The most distinctive residue at this site is an arginine, a positive charge on a helix whose neighbours are mostly greasy. A binder has to satisfy that charge and also cover the oily surface around it. The target is an OsmC-like protein from bacteria, and the binder is a 69-residue minibinder built from short helices.

Target: MTSNIYRARGDNQPGVTGRIHTLAAQIEFDGSPTMGDAVPGPAHLLAASLAACVLKNVERFGQMLPFAYSAAQVDVELERQDAPPRIIRASYELRVHTDEPAVRCALLHKNIRKFGTISNTLAQACALEPVMLALRTDGSVTRV
Starting binder: QRRPKLDKARLTEFLRRFLDNPEDRLDFVRDFLRTWKEDGSDVDEEEIEILEEIIEELEAEVEREDRDD

Computed backbone of the complex, before any changes:
């Protein structure tokens, strides 16, 4: 039975970095209370999840709409507050290399915003600020 | 980068999976077709026919559900 349940396992020890296991992947993480900058902490993993969500949906809607693109990149920023500890703002800048017309680019981003599982979940918990740029082969850029 | 071809089965599966009722699916496909027609230049006649066929099937489905109320 294929389910809508997604799982991760984690382990950690004092004095070493921890590990998260999901499917066949392992992700090293900083389980210490004092954040270093060598491996991701929980907020970095949440930002990574949003980045993956956005890029996966570019491909999903690229195949389904359809929509032609040669590459996509995304930058994600999460803003955290200490008291109470939570994420208060999430933003992304999605860059899609495409010569598709502006109306198709707008439709792509509309669907990414509507059907993004992680972005929809975060939007219930914090401000979400989505931006998409279409990068053209002629060097022009269209904000969508 | 060439635009992939519209695949009726893929679109139909997406609609079934992510939209709960025929009215929402119909709204999605109508908005999709409208956007393509506004662009005007990049959707071939076969792809338009696929979208119109899906719309017709959904319209019939919505009408049957209205009668069953």
């Amino acid at each position: 039975m294929t389910s809508n349940i997604y799982r991760a396992r984690g382990d950690n020890q004092p004095g070493v970095t921890g590990r998260i296991h999901t499917l066949a992947a392992q992700i090293e993480f900083d389980g210490s209370p004092t954040m270093g900058d060598a491996v991701p902490g929980p907020a970095h993993l949440l930002a990574a999840s949003l980045a993956a969500c956005v890029l996966k949906n570019v491909e999903r809607f690229g195949q389904m709409l359809p929509f032609a693109y040669s590459a996509a990149q995304v930058d994600v920023e999460l803003e955290r507050q200490d008291a109470p500890p939570r994420i208060i703002r999430a933003s992304y800048e999605l860059r899609v290399h495409t010569d598709e017309p502006a109306v198709r680019c707008a439709l792509l981003h509309k669907n990414i915003r509507k059907f993004g599982t992680i972005s929809n979940t975060l939007a219930q918990a914090c401000a979400l600020e989505p931006v998409m740029l279409a990068l053209r082969t002629d060097g022009s850029v269209t904000r969508v | 980068q060439r635009r992939p071809k519209l695949d009726k089965a893929r679109l139909t599966e997406f609609l079934r999976r992510f939209l709960d009722n025929p009215e929402d699916r119909l709204d999605f496909v109508r908005d999709f077709l409208r956007t393509w027609k506004e662009d005007g230049s990049d959707v071939d006649e076969e792809e338009i026919e696929i979208l119109e066929e899906i719309i017709e099937e959904l319209e019939a489905e919505v009408e049957r559900e209205d009668r069953d109320d």

Nothing here was measured at the bench: the structures are computed models, and each effect is called from how favorable a structure prediction model finds the interface.

The arginine is the target's R104. Near it lie the target's V103 and L107, the acidic E100, and P66. Further along are the basic K110, then N111 and F115, with M64 and F61 close by. The binder's first loop runs past P66 towards the target's A68, Y69 and S70. Its helix 1 sets F14 and F18 against F115, and its helix 2 lies along the target helix that carries R104, with D39 forming a salt bridge to that arginine.

The first mutant combines Q to L at position 1, F to N at position 18 and W to F at position 36. In the starting design, Q1 rests against the target's A68, Y69 and S70, F18 against F115, and W36 against L65, P66 and R104. The trio is expected to make little difference, so the starting design remains the running best. L1 covers the same residues as Q1, N18 adds a hydrogen bond to the target's R60, and F36 keeps only R104. Gains and losses may offset each other, but the combination cannot show which mutation does what.

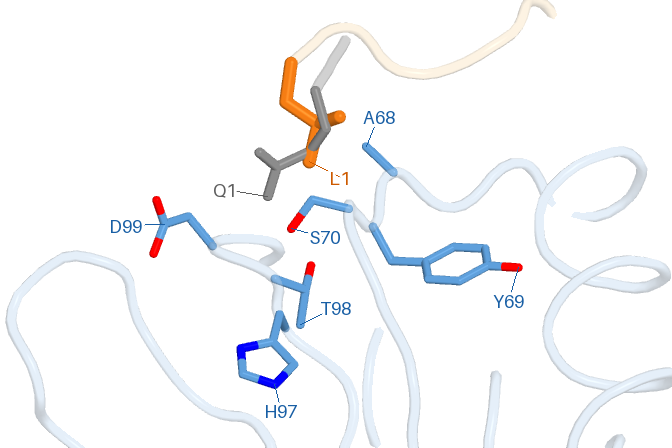
Q1L in the first loop, with the old side chain in gray, the new one in orange and the target's A68, Y69, S70, H97, T98 and D99 in blue. Throughout, dashed lines are the polar contacts of just the one model drawn; a bond that most other predictions lack is treated as absent in the text.

The next mutant changes T to V at position 35, W to S at position 36 and V to K at position 43. T35, on helix 2, touches the target's V103 and L107; W36 covers L65, P66 and R104; V43, in a loop, has no consistent contact. Together these mutations are expected to help, and all three are carried forward. V35 now reaches R104 as well as V103 and L107, while S36 has almost no contact left. The binder's E47 also gains a salt bridge with R104. A plausible reason is that valine, being nonpolar, suits the greasy V103 and L107 better than threonine, though the three mutations are not separated.

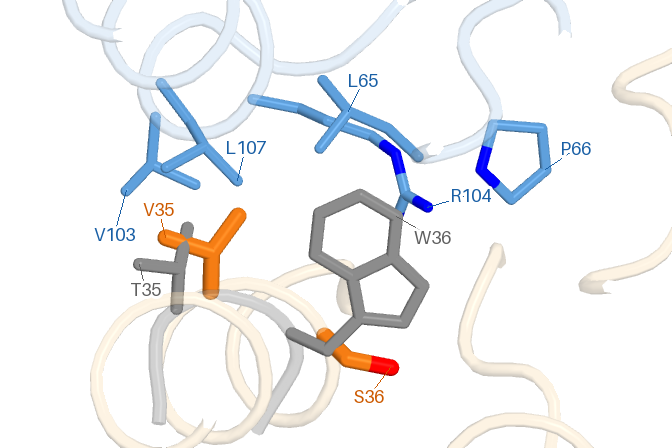
T35V and W36S on helix 2, beside the target's L65, P66, V103, R104 and L107.

Now the first loop changes: R to L at position 2, R to P at position 3 and P to K at position 4. R2 only grazes the target's A68. R3 lies against P66 and R104 and forms a salt bridge with E100, despite sitting close to the like charge of R104. P4 rests on P66. This mutant is expected to hurt badly, and the running best stays as it was. P3 makes no consistent contact, K4 still touches P66, and the neighbouring L6 loses its hold on P66. Losing the charge pair with E100 is a likely contributor, since proline cannot replace it.

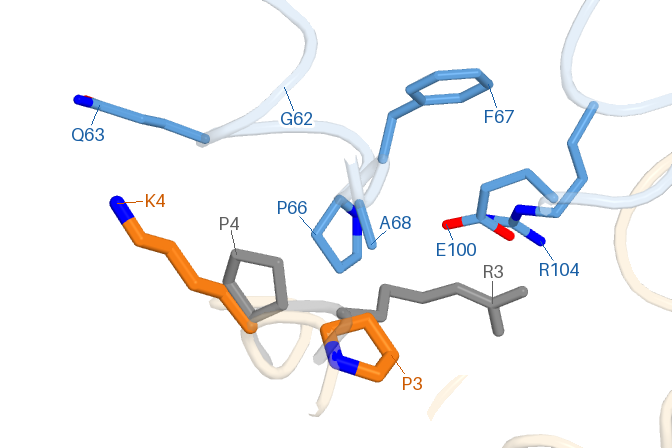
R3P and P4K in the first loop, near the target's G62, Q63, P66, F67, A68, E100 and R104.

The following mutant carries L to V at position 6, F to W at position 28 and F to Q at position 32. L6 sits on the target's P66, F28 on N111 and F115, and F32 on L65 and L107. No real change is expected, and none of the three is kept. V6 still covers P66. W28 spreads to L65 and hydrogen-bonds to N111, while Q32 holds L107 but drops L65. What the larger tryptophan gains may be balanced by what the polar glutamine gives up.

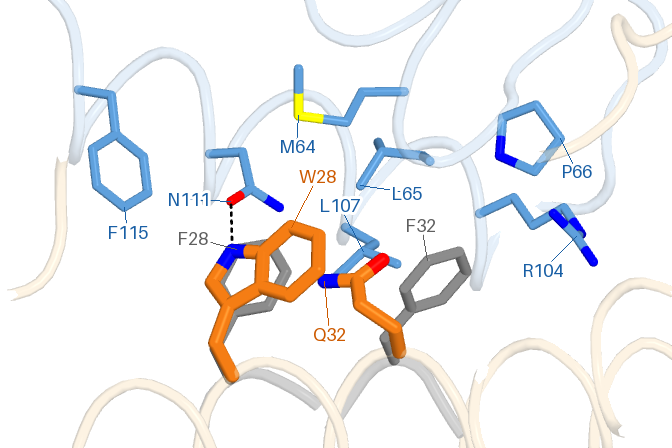
F28W and F32Q on helix 2, facing the target's M64, L65, P66, R104, L107, N111 and F115.

F to N at position 18 is now tested alone. F18, at the end of helix 1, lies against the target's F115. Here the mutation is expected to hurt, so phenylalanine stays. N18 still touches F115 and hydrogen-bonds to R60, yet this does not make up for the change. The likely reason is that a small polar side chain is a poorer partner for an aromatic ring than another ring is.

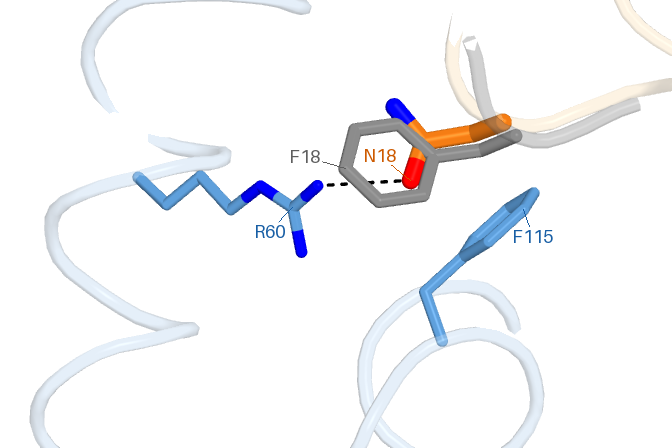
F18N at the end of helix 1, with the target's R60 and F115.

Another trio brings R to K at position 2, D to P at position 20 and F to H at position 28. R2 merely brushes A68, D20 has no consistent contact, and F28 lies against the target's N111 and F115. The predicted effect is an improvement, and all three mutations join the running best. H28 keeps F115 and now hydrogen-bonds to N111. Histidine is both aromatic and polar, which may suit a spot where a ring and an amide sit side by side. K2 and P20 make no new contacts, so their share of the gain is unknown.

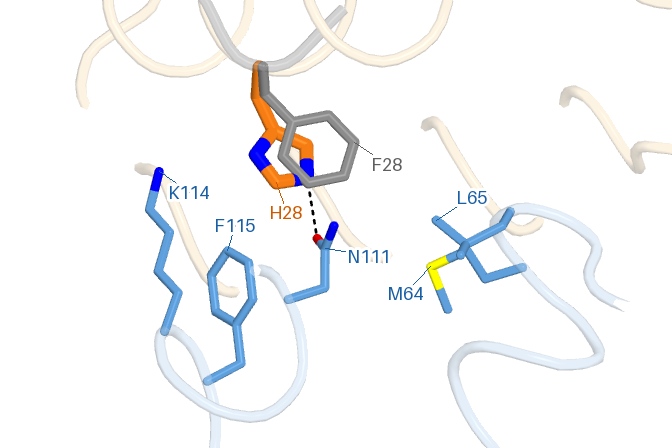
F28H on helix 2, among the target's M64, L65, N111, K114 and F115.

Q to L at position 1 returns, this time alone. In the current running best, Q1 touches only the target's S70. The single mutation is expected to help, and L1 is carried forward. The leucine lies against A68, Y69 and S70, and the binder's D42 comes to rest on P101. A nonpolar side chain probably covers A68 and the ring of Y69 better than a polar glutamine does.

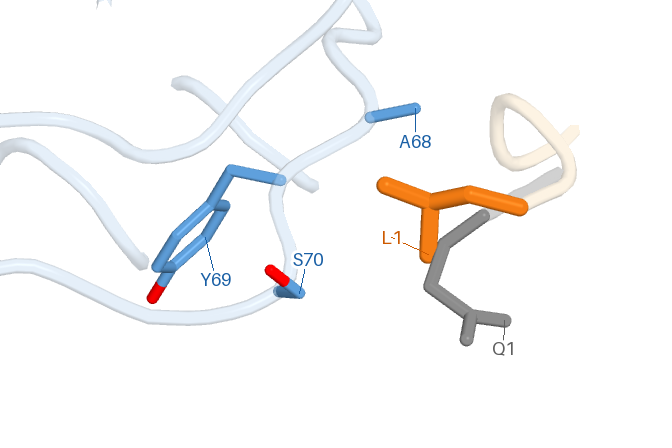
Q1L tested alone, over the target's A68, Y69 and S70.

The next mutant joins F to N at position 18, S to F at position 36 and D to N at position 44. F18 touches F115, S36 hardly reaches R104, and D44, in a loop, has no consistent contact. Predicted binding stays about level, and the running best is unchanged. F36 regains L65, P66 and R104, N44 hydrogen-bonds to R104, and N18 still touches F115, but D42 lets go of P101. The added contacts bring no visible advantage, and the contacts alone do not explain why.

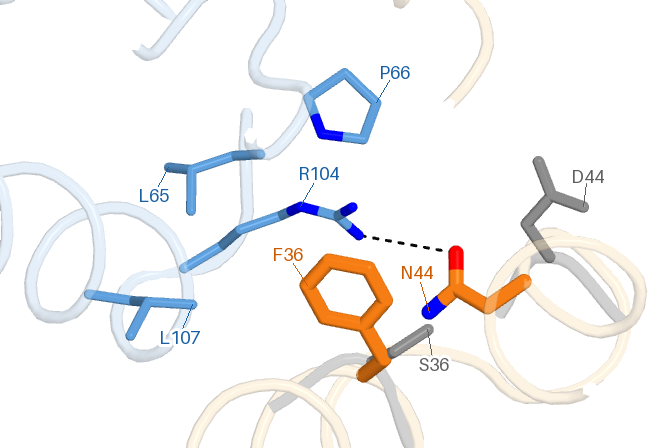
S36F and D44N, near the target's L65, P66, R104 and L107.

Position 1 is then changed from L to F, with nothing else altered. L1 covers the target's A68, Y69 and S70. The larger side chain is expected to hurt, and L1 stays. F1 keeps only S70. The ring is probably too bulky to settle where leucine does.

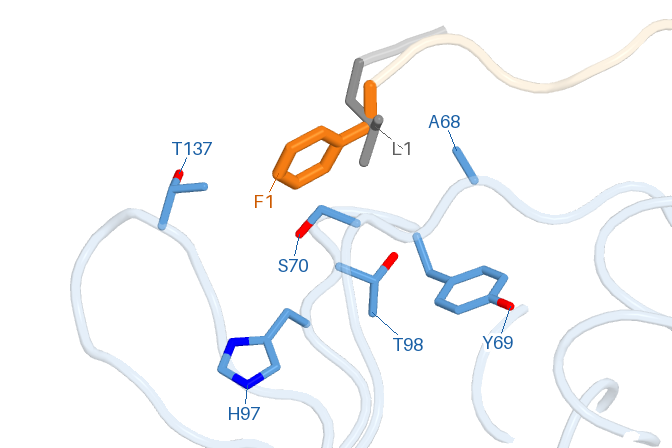
L1F in the first loop, with the target's A68, Y69, S70, H97, T98 and T137.

A helix 2 trio follows: F to M at position 32, S to F at position 36 and E to I at position 38. F32 lies on the target's L65, L107 and N111, S36 hardly meets R104, and E38 just grazes V103. The prediction is a near tie, and the running best holds. M32 keeps L65 only, F36 touches R104, and I38 rests on V103. Greasy contact lost at position 32 may be repaid at position 38, but the trio cannot confirm it.

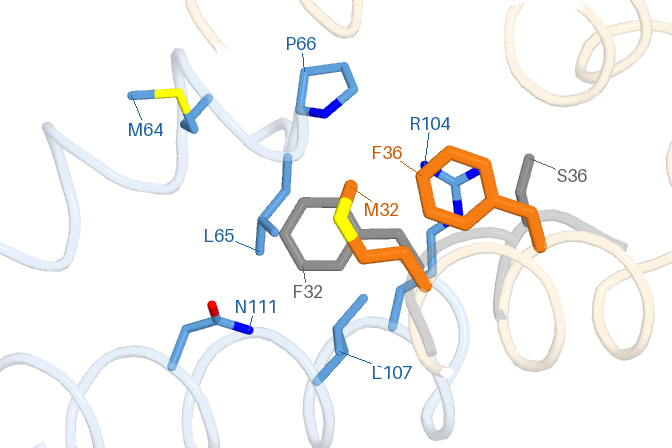
F32M and S36F on helix 2, with the target's M64, L65, P66, R104, L107 and N111.

Next come F to Y at position 32, E to L at position 38 and E to K at position 47. F32 covers L65, L107 and N111, E38 skims V103, and E47, on helix 3, forms a salt bridge with R104. This mutant is expected to hurt, and nothing is kept. Y32 holds its contacts and adds a hydrogen bond to N111, and L38 reaches V103. K47, however, now sits near R104 with the same charge. Swapping attraction for repulsion there is the likeliest cause, though the other mutations could share it.

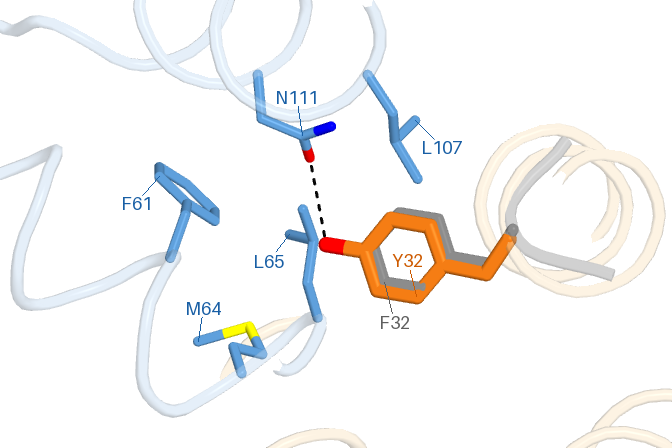
F32Y on helix 2, beside the target's F61, M64, L65, L107 and N111.

Three conservative mutations are combined next: R to K at position 10, L to I at position 19 and V to I at position 35. R10 hydrogen-bonds to Q63 and touches M64, L19 rests on F115, and V35 meets V103, R104 and L107. Despite the mild chemistry, the trio is expected to hurt badly, and the running best is retained. K10 keeps the hydrogen bond but leaves M64, while I19 and I35 touch what their predecessors did. These contacts are too similar to account for so large a drop.

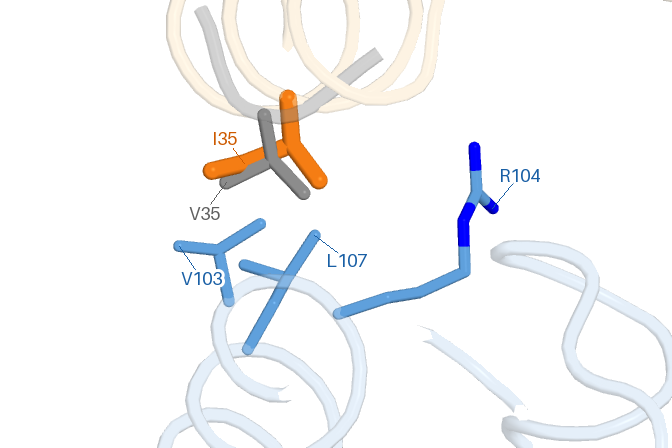
V35I on helix 2, against the target's V103, R104 and L107.

Another mutant takes L to Q at position 6, F to Y at position 32 and D to N at position 42. L6 sits on P66, F32 on L65, L107 and N111, and D42, in a loop, on P101. A large loss is predicted, and all three are dropped. Q6 still touches P66, Y32 keeps only L65, and N42 has no consistent contact. Placing polar groups at greasy spots is a reasonable suspect, but no single mutation can be blamed.

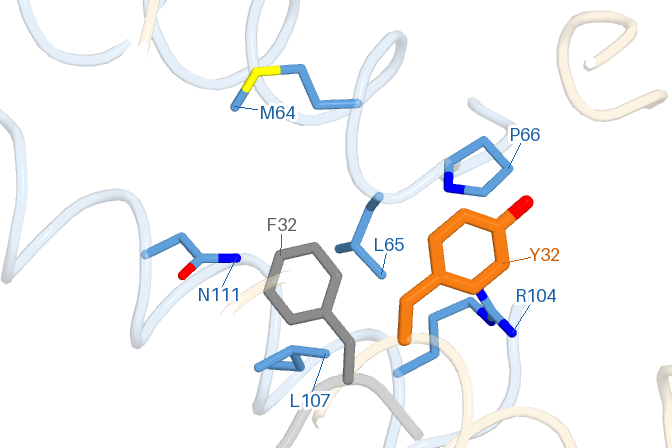
F32Y on helix 2, with the target's M64, L65, P66, R104, L107 and N111.

F to N at position 18 is tried alone once more, now in the improved background. F18 again lies against F115. This time the mutation is expected to change little, and F18 stays. N18 still touches F115. The same mutation looked harmful earlier, so its cost seems to depend on the surrounding sequence, and the contacts do not show how.

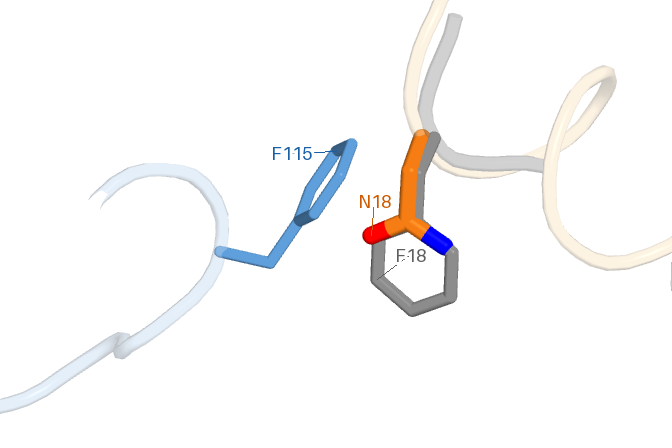
F18N in the later background, facing the target's F115.

The next trio is D to E at position 31, F to M at position 32 and D to N at position 44. D31 forms a salt bridge with the target's K110, F32 covers L65, L107 and N111, and D44 has no consistent contact. The mutant is expected to help, and all three mutations enter the running best. E31 keeps the salt bridge and also lies along L107 and K110, M32 retains L65, and N44 just reaches R104. The longer acidic side chain may explain part of the gain by holding the charge pair while covering more surface.

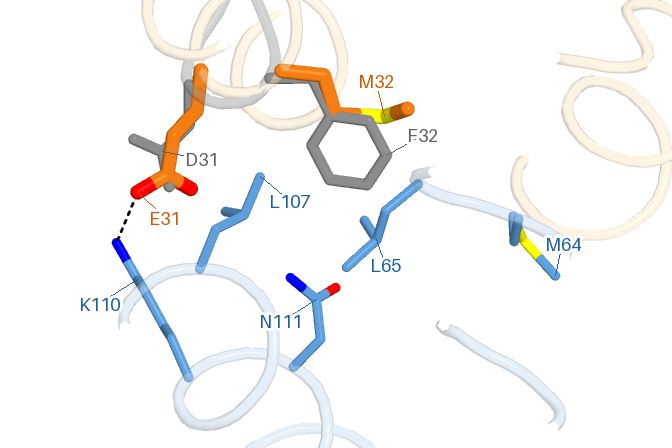
D31E and F32M on helix 2, near the target's M64, L65, L107, K110 and N111.

The mutant after that has R to Y at position 10, L to Y at position 19 and E to R at position 47. R10 now only skims Q63, L19 rests on F115, and E47 holds its salt bridge with R104. This is expected to hurt badly, and the running best does not move. Y10 touches Q63 and M64, and Y19 adds K114, with a hydrogen bond, to F115. R47 faces R104 with a matching positive charge. That repulsion probably outweighs the new contacts, although the tyrosines may also cost something.

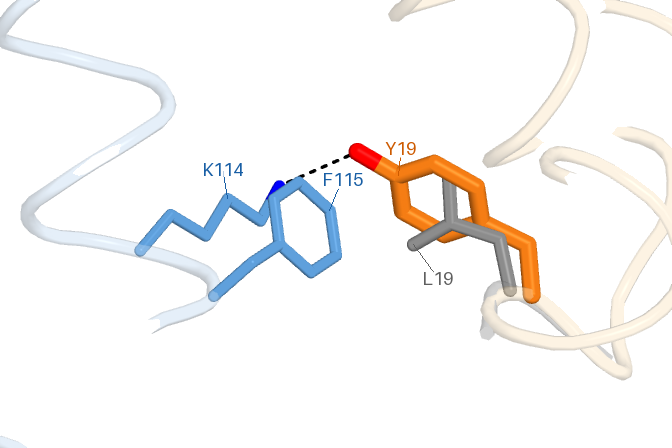
L19Y beside the target's K114 and F115.

E to R at position 13, S to F at position 36 and E to A at position 45 come next. Neither E13 nor E45 has a consistent contact, and S36 scarcely reaches R104. The trio is expected to be neutral, so none is adopted. R13 and A45 remain out of contact, while F36 touches R104. One more aromatic contact at position 36 again brings no clear benefit.

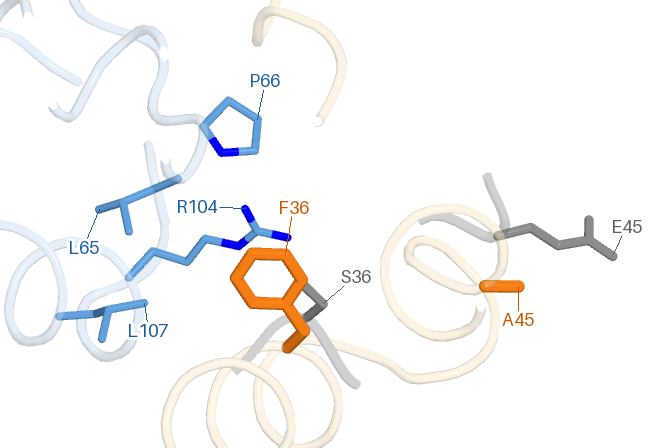
S36F and E45A, with the target's L65, P66, R104 and L107.

The next mutant combines L to R at position 6, E to T at position 38 and D to E at position 39. L6 sits on P66, E38 grazes V103, and D39 touches P101 and R104 while forming a salt bridge with R104. A severe loss is predicted, and the running best stands. R6 leaves P66 and its side chain hydrogen-bonds to the backbone of M64 and L65. E39 keeps the salt bridge but comes close to the like charge of E100. Losing the greasy contact at P66 and crowding E100 may both contribute.

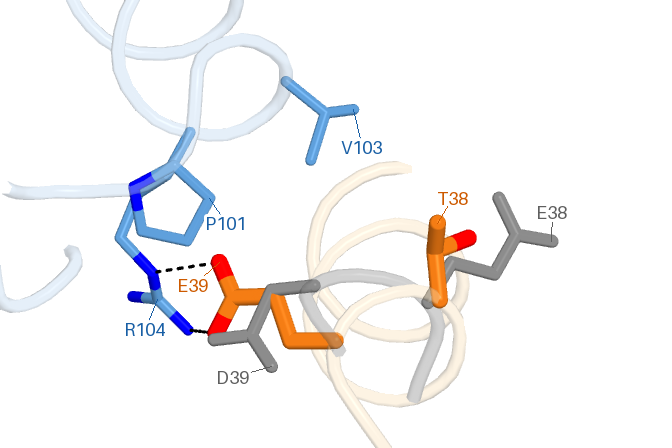
D39E and E38T on helix 2, close to the target's P101, V103 and R104.

The best design overall is therefore the running best reached with D31E, F32M and D44N, which also carries Q1L, R2K, D20P, F28H, T35V, W36S and V43K. It is predicted to bind far better than the starting design, and the model is confident in its interface.

Best design: LKRPKLDKARLTEFLRRFLPNPEDRLDHVREMLRVSKEDGSDKNEEEIEILEEIIEELEAEVEREDRDD

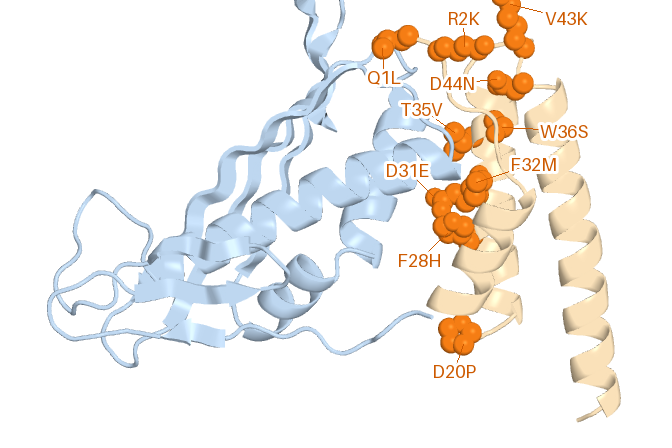
The whole final complex, with the target in pale blue, the binder in pale orange, and the side chains that differ from the start as orange spheres.

What does this target want from a binder? Above all, the predictions favor acids around R104. D39 and E47 both pair with it, and each mutant that puts a positive charge at position 47 is expected to hurt, though always alongside other mutations. At position 39, lengthening the acid to glutamate appears only in a losing trio. An acid at position 31 suits K110, with glutamate in a winning combination. On the opposite side of the charge balance, R3 suits E100, and the mutant that removes it fares badly.

The greasy patches want nonpolar side chains of fitting size. Leucine at position 1 is the clearest case: alone, it is favored over both glutamine and phenylalanine against A68, Y69 and S70. At position 6, over P66, valine appears in a neutral trio, whereas glutamine and arginine appear in badly losing ones. Valine at position 35 suits V103 and L107. F14 and L11 cover M64 but were never varied. Near F115, phenylalanine at position 18 is the safer choice, since asparagine is harmful or neutral depending on background, and histidine at position 28 belongs to a winning trio.

Some positions are more tolerant, or less clear. Position 32 accepts methionine, while tyrosine appears only in losing combinations. Position 36 gains nothing visible from a large ring. Changes at positions 10 and 19 occur only in badly losing groups, so keeping R10 and L19 is prudent even though the cause is not isolated. The main things to avoid are positive charge facing R104, polar or charged replacements over P66, and the assumption that more contacts must mean stronger predicted binding.